User: What chemical problem does this site on 3-hydroxyacyl-ACP dehydratase, from an unclassified Bacteroidota organism, pose for a nanobody?

Target: MLINDLYKYNIISKTDSEIRASIILNKDNLIYKGHFPNIPITPGVCQILIIKEILKKELKINLMIELLSEVKFLAMHNPLEKAQIESIINYKYTDTGRISVTGLLYSDEIKYLKFKGEFK

Starting nanobody: QVQLVETGGGLVQPGGSLRLSCAASGFIFGLYDFGWARQVPGKGLEWVSYIWPNGNANYQDSVKGRFTISRDNAKSTVYLQMNSLKPEDTAVYYCATPLIDLDTGESGISWGQGTQVTVSS

Here is the predicted structure of the unmutated complex.
């Protein structure tokens, strides 16, 4: 789990269909040391997992990624430049009991990741 | 089973070119960042280049302008085109990715076995 290792988060707002969260990356995490020296970059797969973990914890359910569609990796994120980022997570339960999710990670005007997926 | 397999190393004269390939299997390639690192004799492991899933790339200053990292998501392969090679580029080159299990969150860096590049007159 990346919670309390790579990042910590706080809820900005939460409704039946949307979670907005503030995320603080741990710039001293070993994953940054193993990536690119002098320019630590948050891996794209970590960004997806951050959204999944927040959703899992806030809904108090187990989640497995069933499908990822429309994954867009937009800008590289460097925690030394911007340690605090934000997420918008839109979700709804489908008629099969799965959860349809749209996730966004961003800071001010910079978008890092957008994706759509289904979790179970 | 996760695998990264580097190929394309060899002996080349100064000023020559080599193209390294890293074939990946056992995970969803398009979601992952990849990097090339090298073990230079007498030095520790150093990163050479990094490629983001959308194709954006960064380079160590000493190789900028000479090396180009690229990826082919359809072939699950990362490349390192090395031009204007110098004796100081002699190293074992490794492909690496931050392999993170999207279901469990278990994390680590997955490394290939390396390919030797020797630049010598």

Reply: The surface is largely hydrophobic, so a binder must fit its shape without stranding polar groups against it. Every structure and binding effect here is computed, not measured. Numbering is sequential along each chain, not by an antibody scheme.

User: What do Y32F, D33T and G105L do to the nanobody?

Reply: This design is predicted to bind worse than the start. Binder Tyr32 lay against target Val45, Asp33 hydrogen-bonded to the target's Gly44 backbone, and Gly105 grazed the target's N-terminus. The variant has no reliable pose, leaving the cause open.

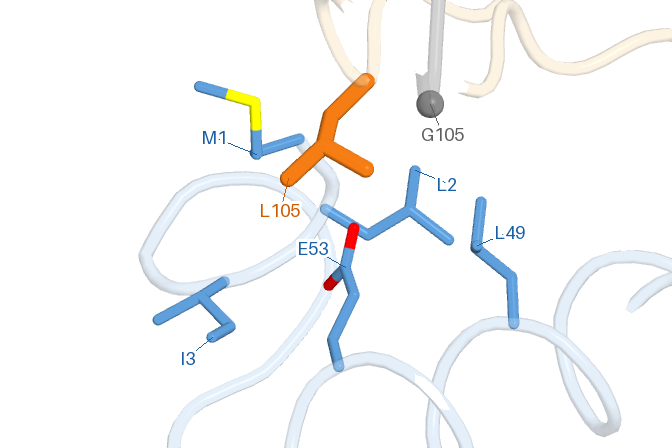
G105L overlaid on the earlier pose near target Met1, Leu2 and Leu49, with the old side chain gray, the new orange and target residues blue. Dashes in these pictures mark polar contacts in a single prediction; only those that persist from model to model count as bonds in the text.

User: And N54M?

Reply: Predicted affinity falls, and the pose becomes uncertain. In CDR2, Asn54 hydrogen-bonded to the backbone of target Phe73 and Leu74, which methionine's side chain cannot do.

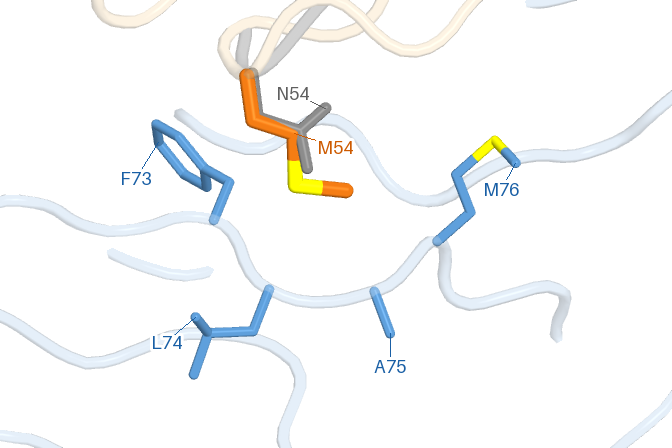
N54M beside target Phe73, Leu74 and Met76.

User: What about P53T, N58Y and G108T?

Reply: They score above the start and become the baseline, the best design so far. Thr53 keeps proline's contact with target Phe73, while Tyr58's larger ring extends from target Phe36 to Pro37. Thr108 makes no lasting contact, and binder Asp33 loses its hydrogen bond. This design cannot apportion the credit.

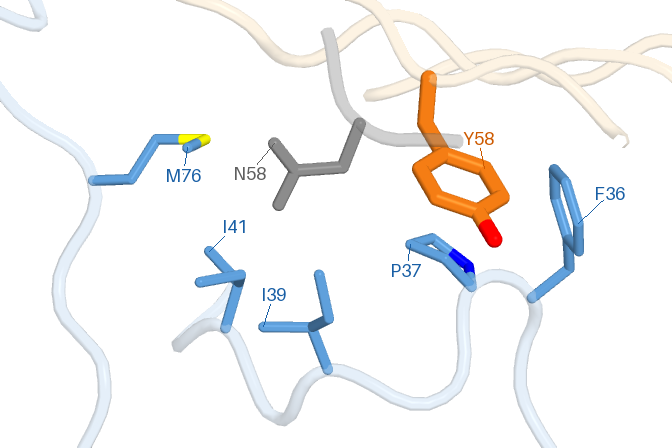
N58Y near target Phe36 and Pro37.

User: How do L31V, T53R and G105Q fare?

Reply: They underperform the baseline in silico. Shorter Val31 keeps target Phe73 but loses Leu68 and a backbone hydrogen bond to Val45. Arg53 and Gln105 gain hydrogen bonds to the backbone of target Thr42 and Met1, respectively, but the pose moves and other packing is lost.

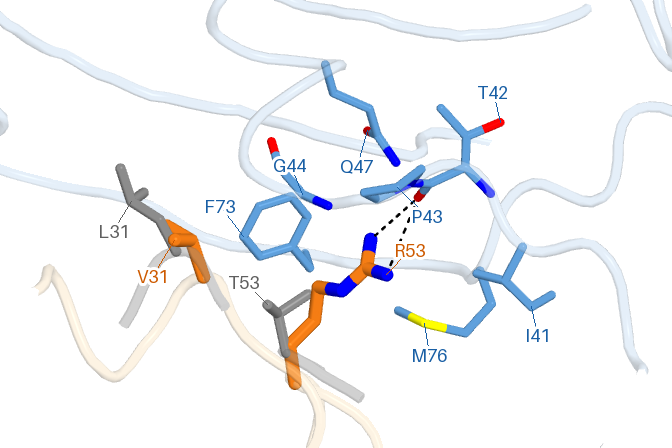
L31V and T53R with target Thr42, Pro43 and Phe73.

User: What of G30L, T53P and L99S?

Reply: The predicted effect is negative. Leu30 reaches target Val71, Pro53 still meets target Phe73, and position 99 has no stable contact either way. Elsewhere, Tyr58 loses target Phe36 and Ile100 loses target Pro43, which may contribute.

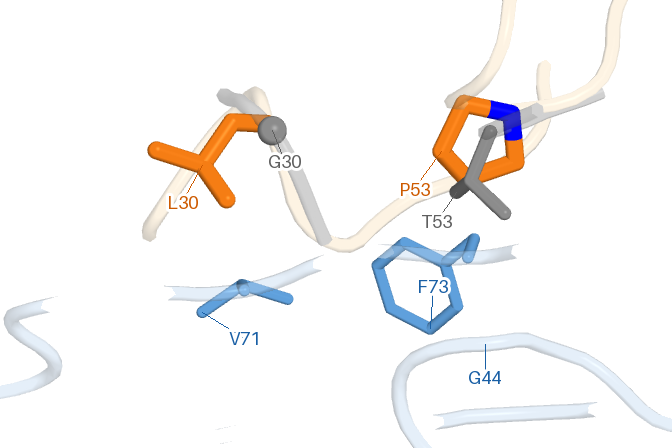
T53P and G30L near target Val71 and Phe73.

User: And D33N with L99S?

Reply: The pair scores below the baseline. Neither position holds the target before or after, though binder Ile100 again loses target Pro43. An indirect effect on loop shape is possible.

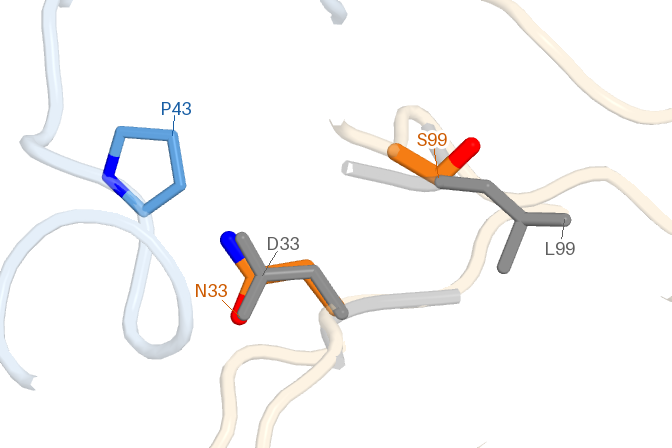
D33N and L99S with target Pro43.

User: What happens with Y32E, L102F and T104G?

Reply: Predicted affinity falls sharply, and no dependable pose emerges. Tyr32 and Leu102 both covered target Val45, and Thr104 made a backbone hydrogen bond with target Met1. Charge beside valine, a bulkier ring or a floppier CDR3 could each be responsible.

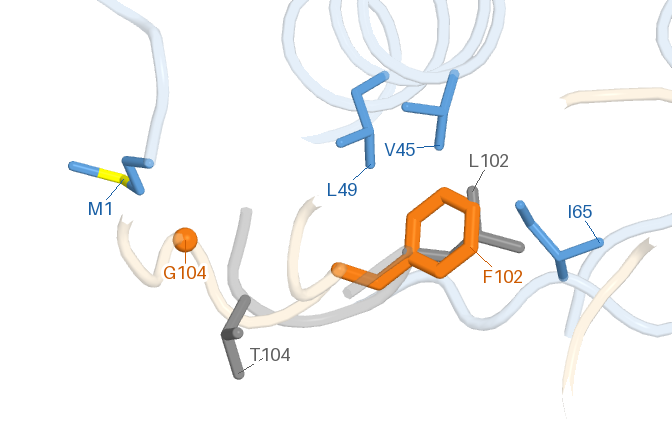
L102F and T104G near target Met1, Val45, Leu49 and Ile65.

User: What does G30V do?

Reply: It is predicted to bind better and becomes the baseline. Gly30 only brushed target Phe73, whereas valine rests on target Val71, and binder Ile28 now meets target Leu68. CDR1 probably buries more hydrophobic surface.

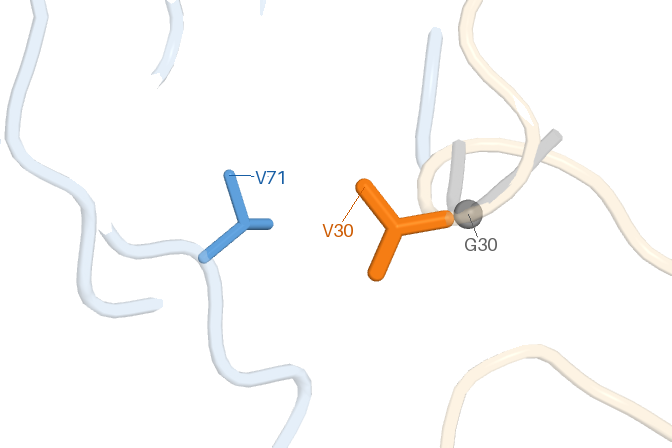
G30V beside target Val71.

User: How about Y32W and T104I?

Reply: They score below the baseline. Trp32 keeps target Val45, but binder Ile100 and Leu102 both lose it, perhaps crowded out by the larger ring. Ile104 also gives up threonine's faint contact with target Met1.

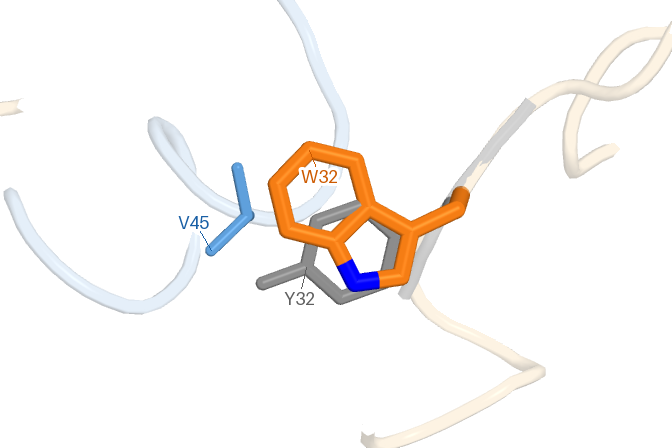
Y32W beside target Val45.

User: And Y58W with D103E?

Reply: Predicted affinity is about unchanged, so the baseline stays. Trp58 keeps target Ile39 but loses Pro37. Glu103, still a carboxylate, preserves the salt bridge to target Lys52.

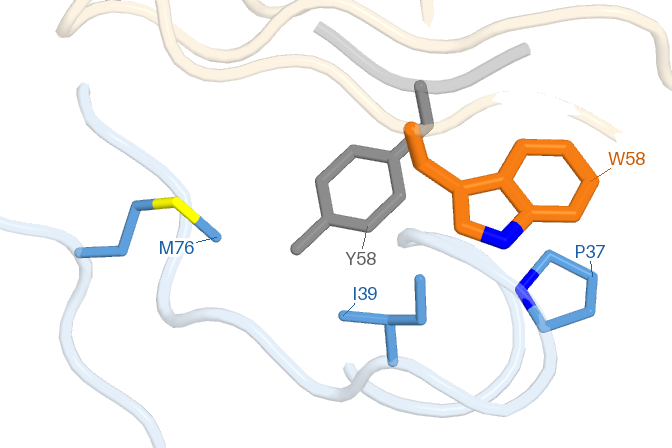
Y58W near target Pro37 and Ile39.

User: What about W52Y?

Reply: It scores level with the baseline and is not kept. Tyrosine touches the same target residues as tryptophan, Pro37, Ile41 and Met76, so one ring appears sufficient.

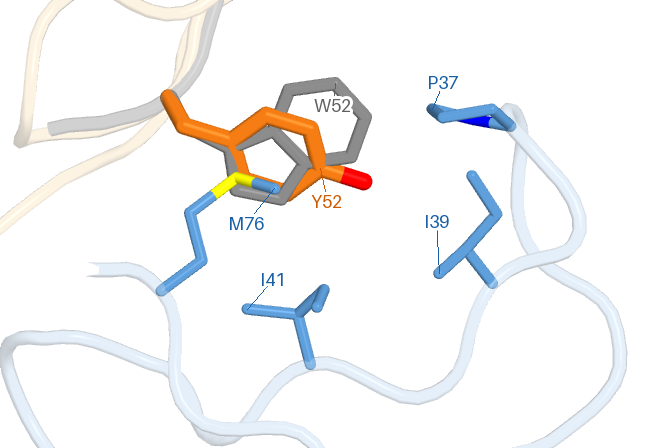
W52Y among target Pro37, Ile41 and Met76.

User: What comes of I100Y and L102D?

Reply: The predicted effect is neutral, and neither is retained. Tyr100 adds target Ile31 and Cys46 to Pro43 and Val45. Asp102 keeps target Leu49 but loses Val45, Ile65 and a hydrogen bond to Lys52. Gains and losses may cancel.

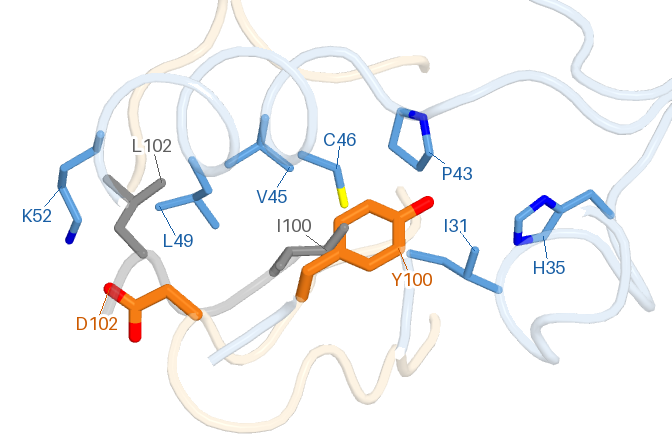
I100Y and L102D with target Ile31, Val45, Cys46 and Leu49.

User: And T53P alone?

Reply: It is predicted to bind far worse. Proline still touches target Phe73, but the nanobody shifts, and CDR1 loses Ile28's contact with target Leu68, Val30's with target Val71 and Leu31's hydrogen bond to target Val45. Proline's constrained backbone may disfavor the baseline's pose.

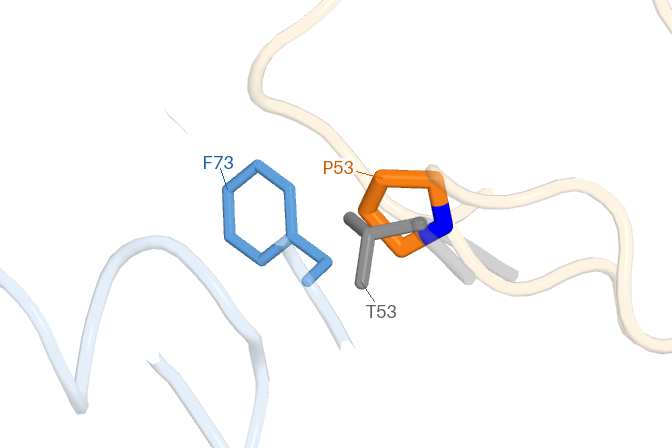
T53P beside target Phe73.

User: What about W52Y with P98L?

Reply: This pair outperforms the baseline in silico and replaces it. Tyr52 keeps tryptophan's partners, while Leu98 lightly touches target Ile31 and His35, where proline had no consistent contact. Since W52Y alone was neutral, the gain probably depends on P98L, although such light contact hardly explains it.

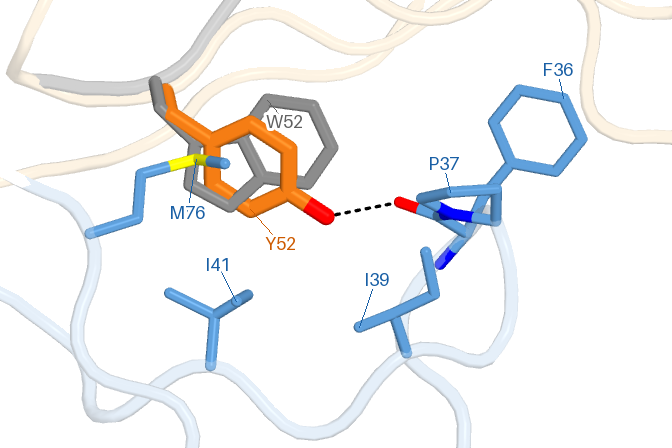
W52Y near target Pro37, Ile41 and Met76.

User: How do Y50F, Y52R and Y58D fare?

Reply: Predicted affinity falls. Phe50 keeps target Phe36. Arg52 gains a hydrogen bond to target His35 but loses Pro37, and Asp58 loses target Ile39 and Met76. Charges plausibly suit this nonpolar patch less than rings do.

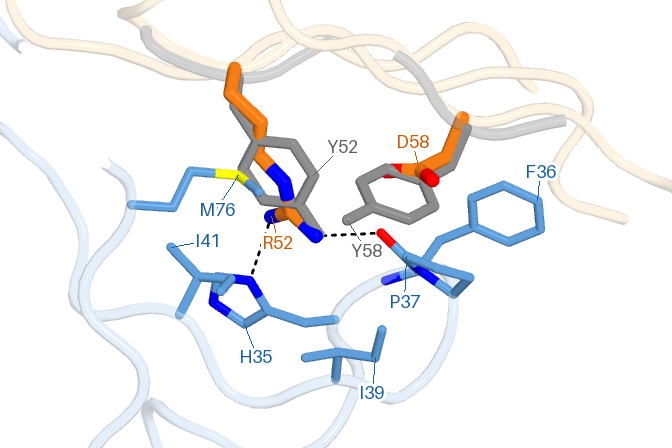
Y52R and Y58D with target His35, Pro37, Ile39 and Met76.

User: And I100V?

Reply: The predicted effect is positive, making this the baseline. Valine, one carbon smaller, keeps target Val45 but loses Ile31, and binder Leu102 loses target Leu49. These contacts do not explain the gain.

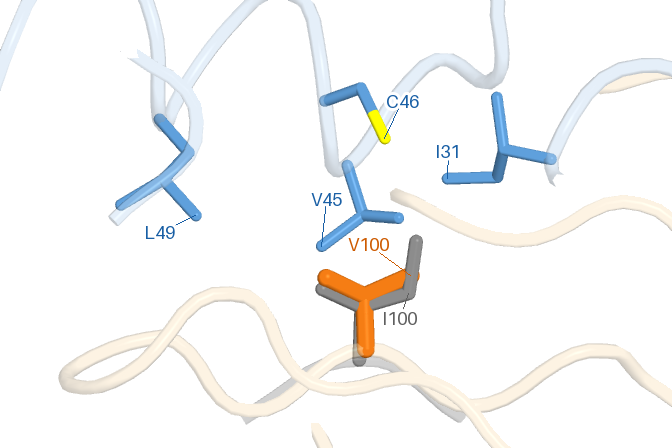
I100V near target Ile31, Val45 and Leu49.

User: What do Y32F, D33H and Y52Q do?

Reply: Together they score far below the baseline. Phe32 keeps target Val45 and His33 sits more firmly on target Pro43. Gln52 keeps target Met76 but loses Ile41, while binder Asn56 and Tyr58 both lose that methionine. Removing the ring at 52 may loosen CDR2, though no mutation is isolated.

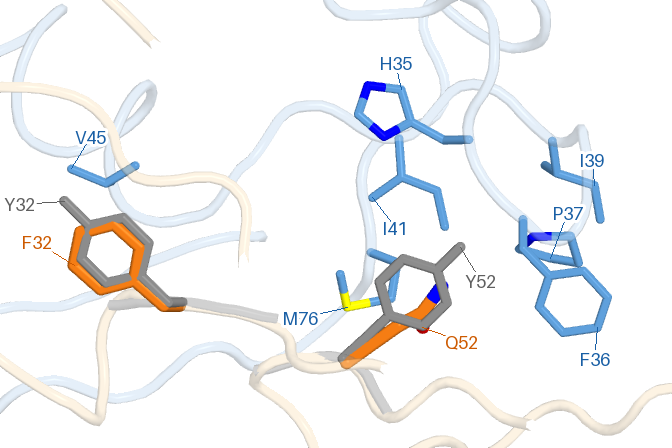
Y52Q and Y32F with target Ile41, Val45 and Met76.

User: Which design is best overall?

Reply: The one carrying G30V, W52Y, P53T, N58Y, P98L, I100V and G108T. It is predicted to bind far better than the start, with a confidently modelled interface.

Final nanobody: QVQLVETGGGLVQPGGSLRLSCAASGFIFVLYDFGWARQVPGKGLEWVSYIYTNGNAYYQDSVKGRFTISRDNAKSTVYLQMNSLKPEDTAVYYCATLLVDLDTGESTISWGQGTQVTVSS

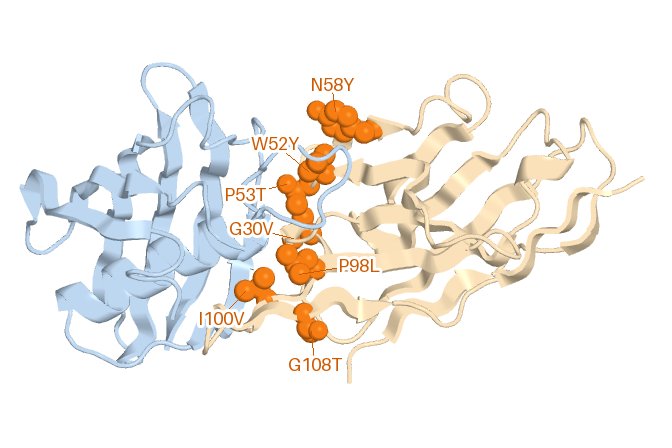
The final complex, with the target pale blue, the binder pale orange and side chains that differ from the start as orange spheres.

User: What does this target want from a binder?

Reply: The predictions favor hydrophobic coverage with a few polar anchors. In CDR1, Ile28, Val30 and Leu31 supply aliphatic side chains for target Leu68, Val71 and Phe73, while Tyr32 covers target Val45.

Aromatic rings at binder positions 47, 50, 52 and 58 suit the patch formed by target Phe36, Pro37, Ile41 and Met76. Threonine at 53 and asparagine at 54 are favored beside target Phe73.

In CDR3, the predictions favor Leu98 against target Ile31 and a compact Val100 against target Val45. Leu102 meets target Ile65, and an acidic residue at 103 pairs with target Lys52.

The clearest things to avoid are proline at 53 and methionine at 54. Replacing Tyr32 or Asp33, or putting charged or amide side chains at 52, also looks unfavorable, though that evidence comes only from combined mutations.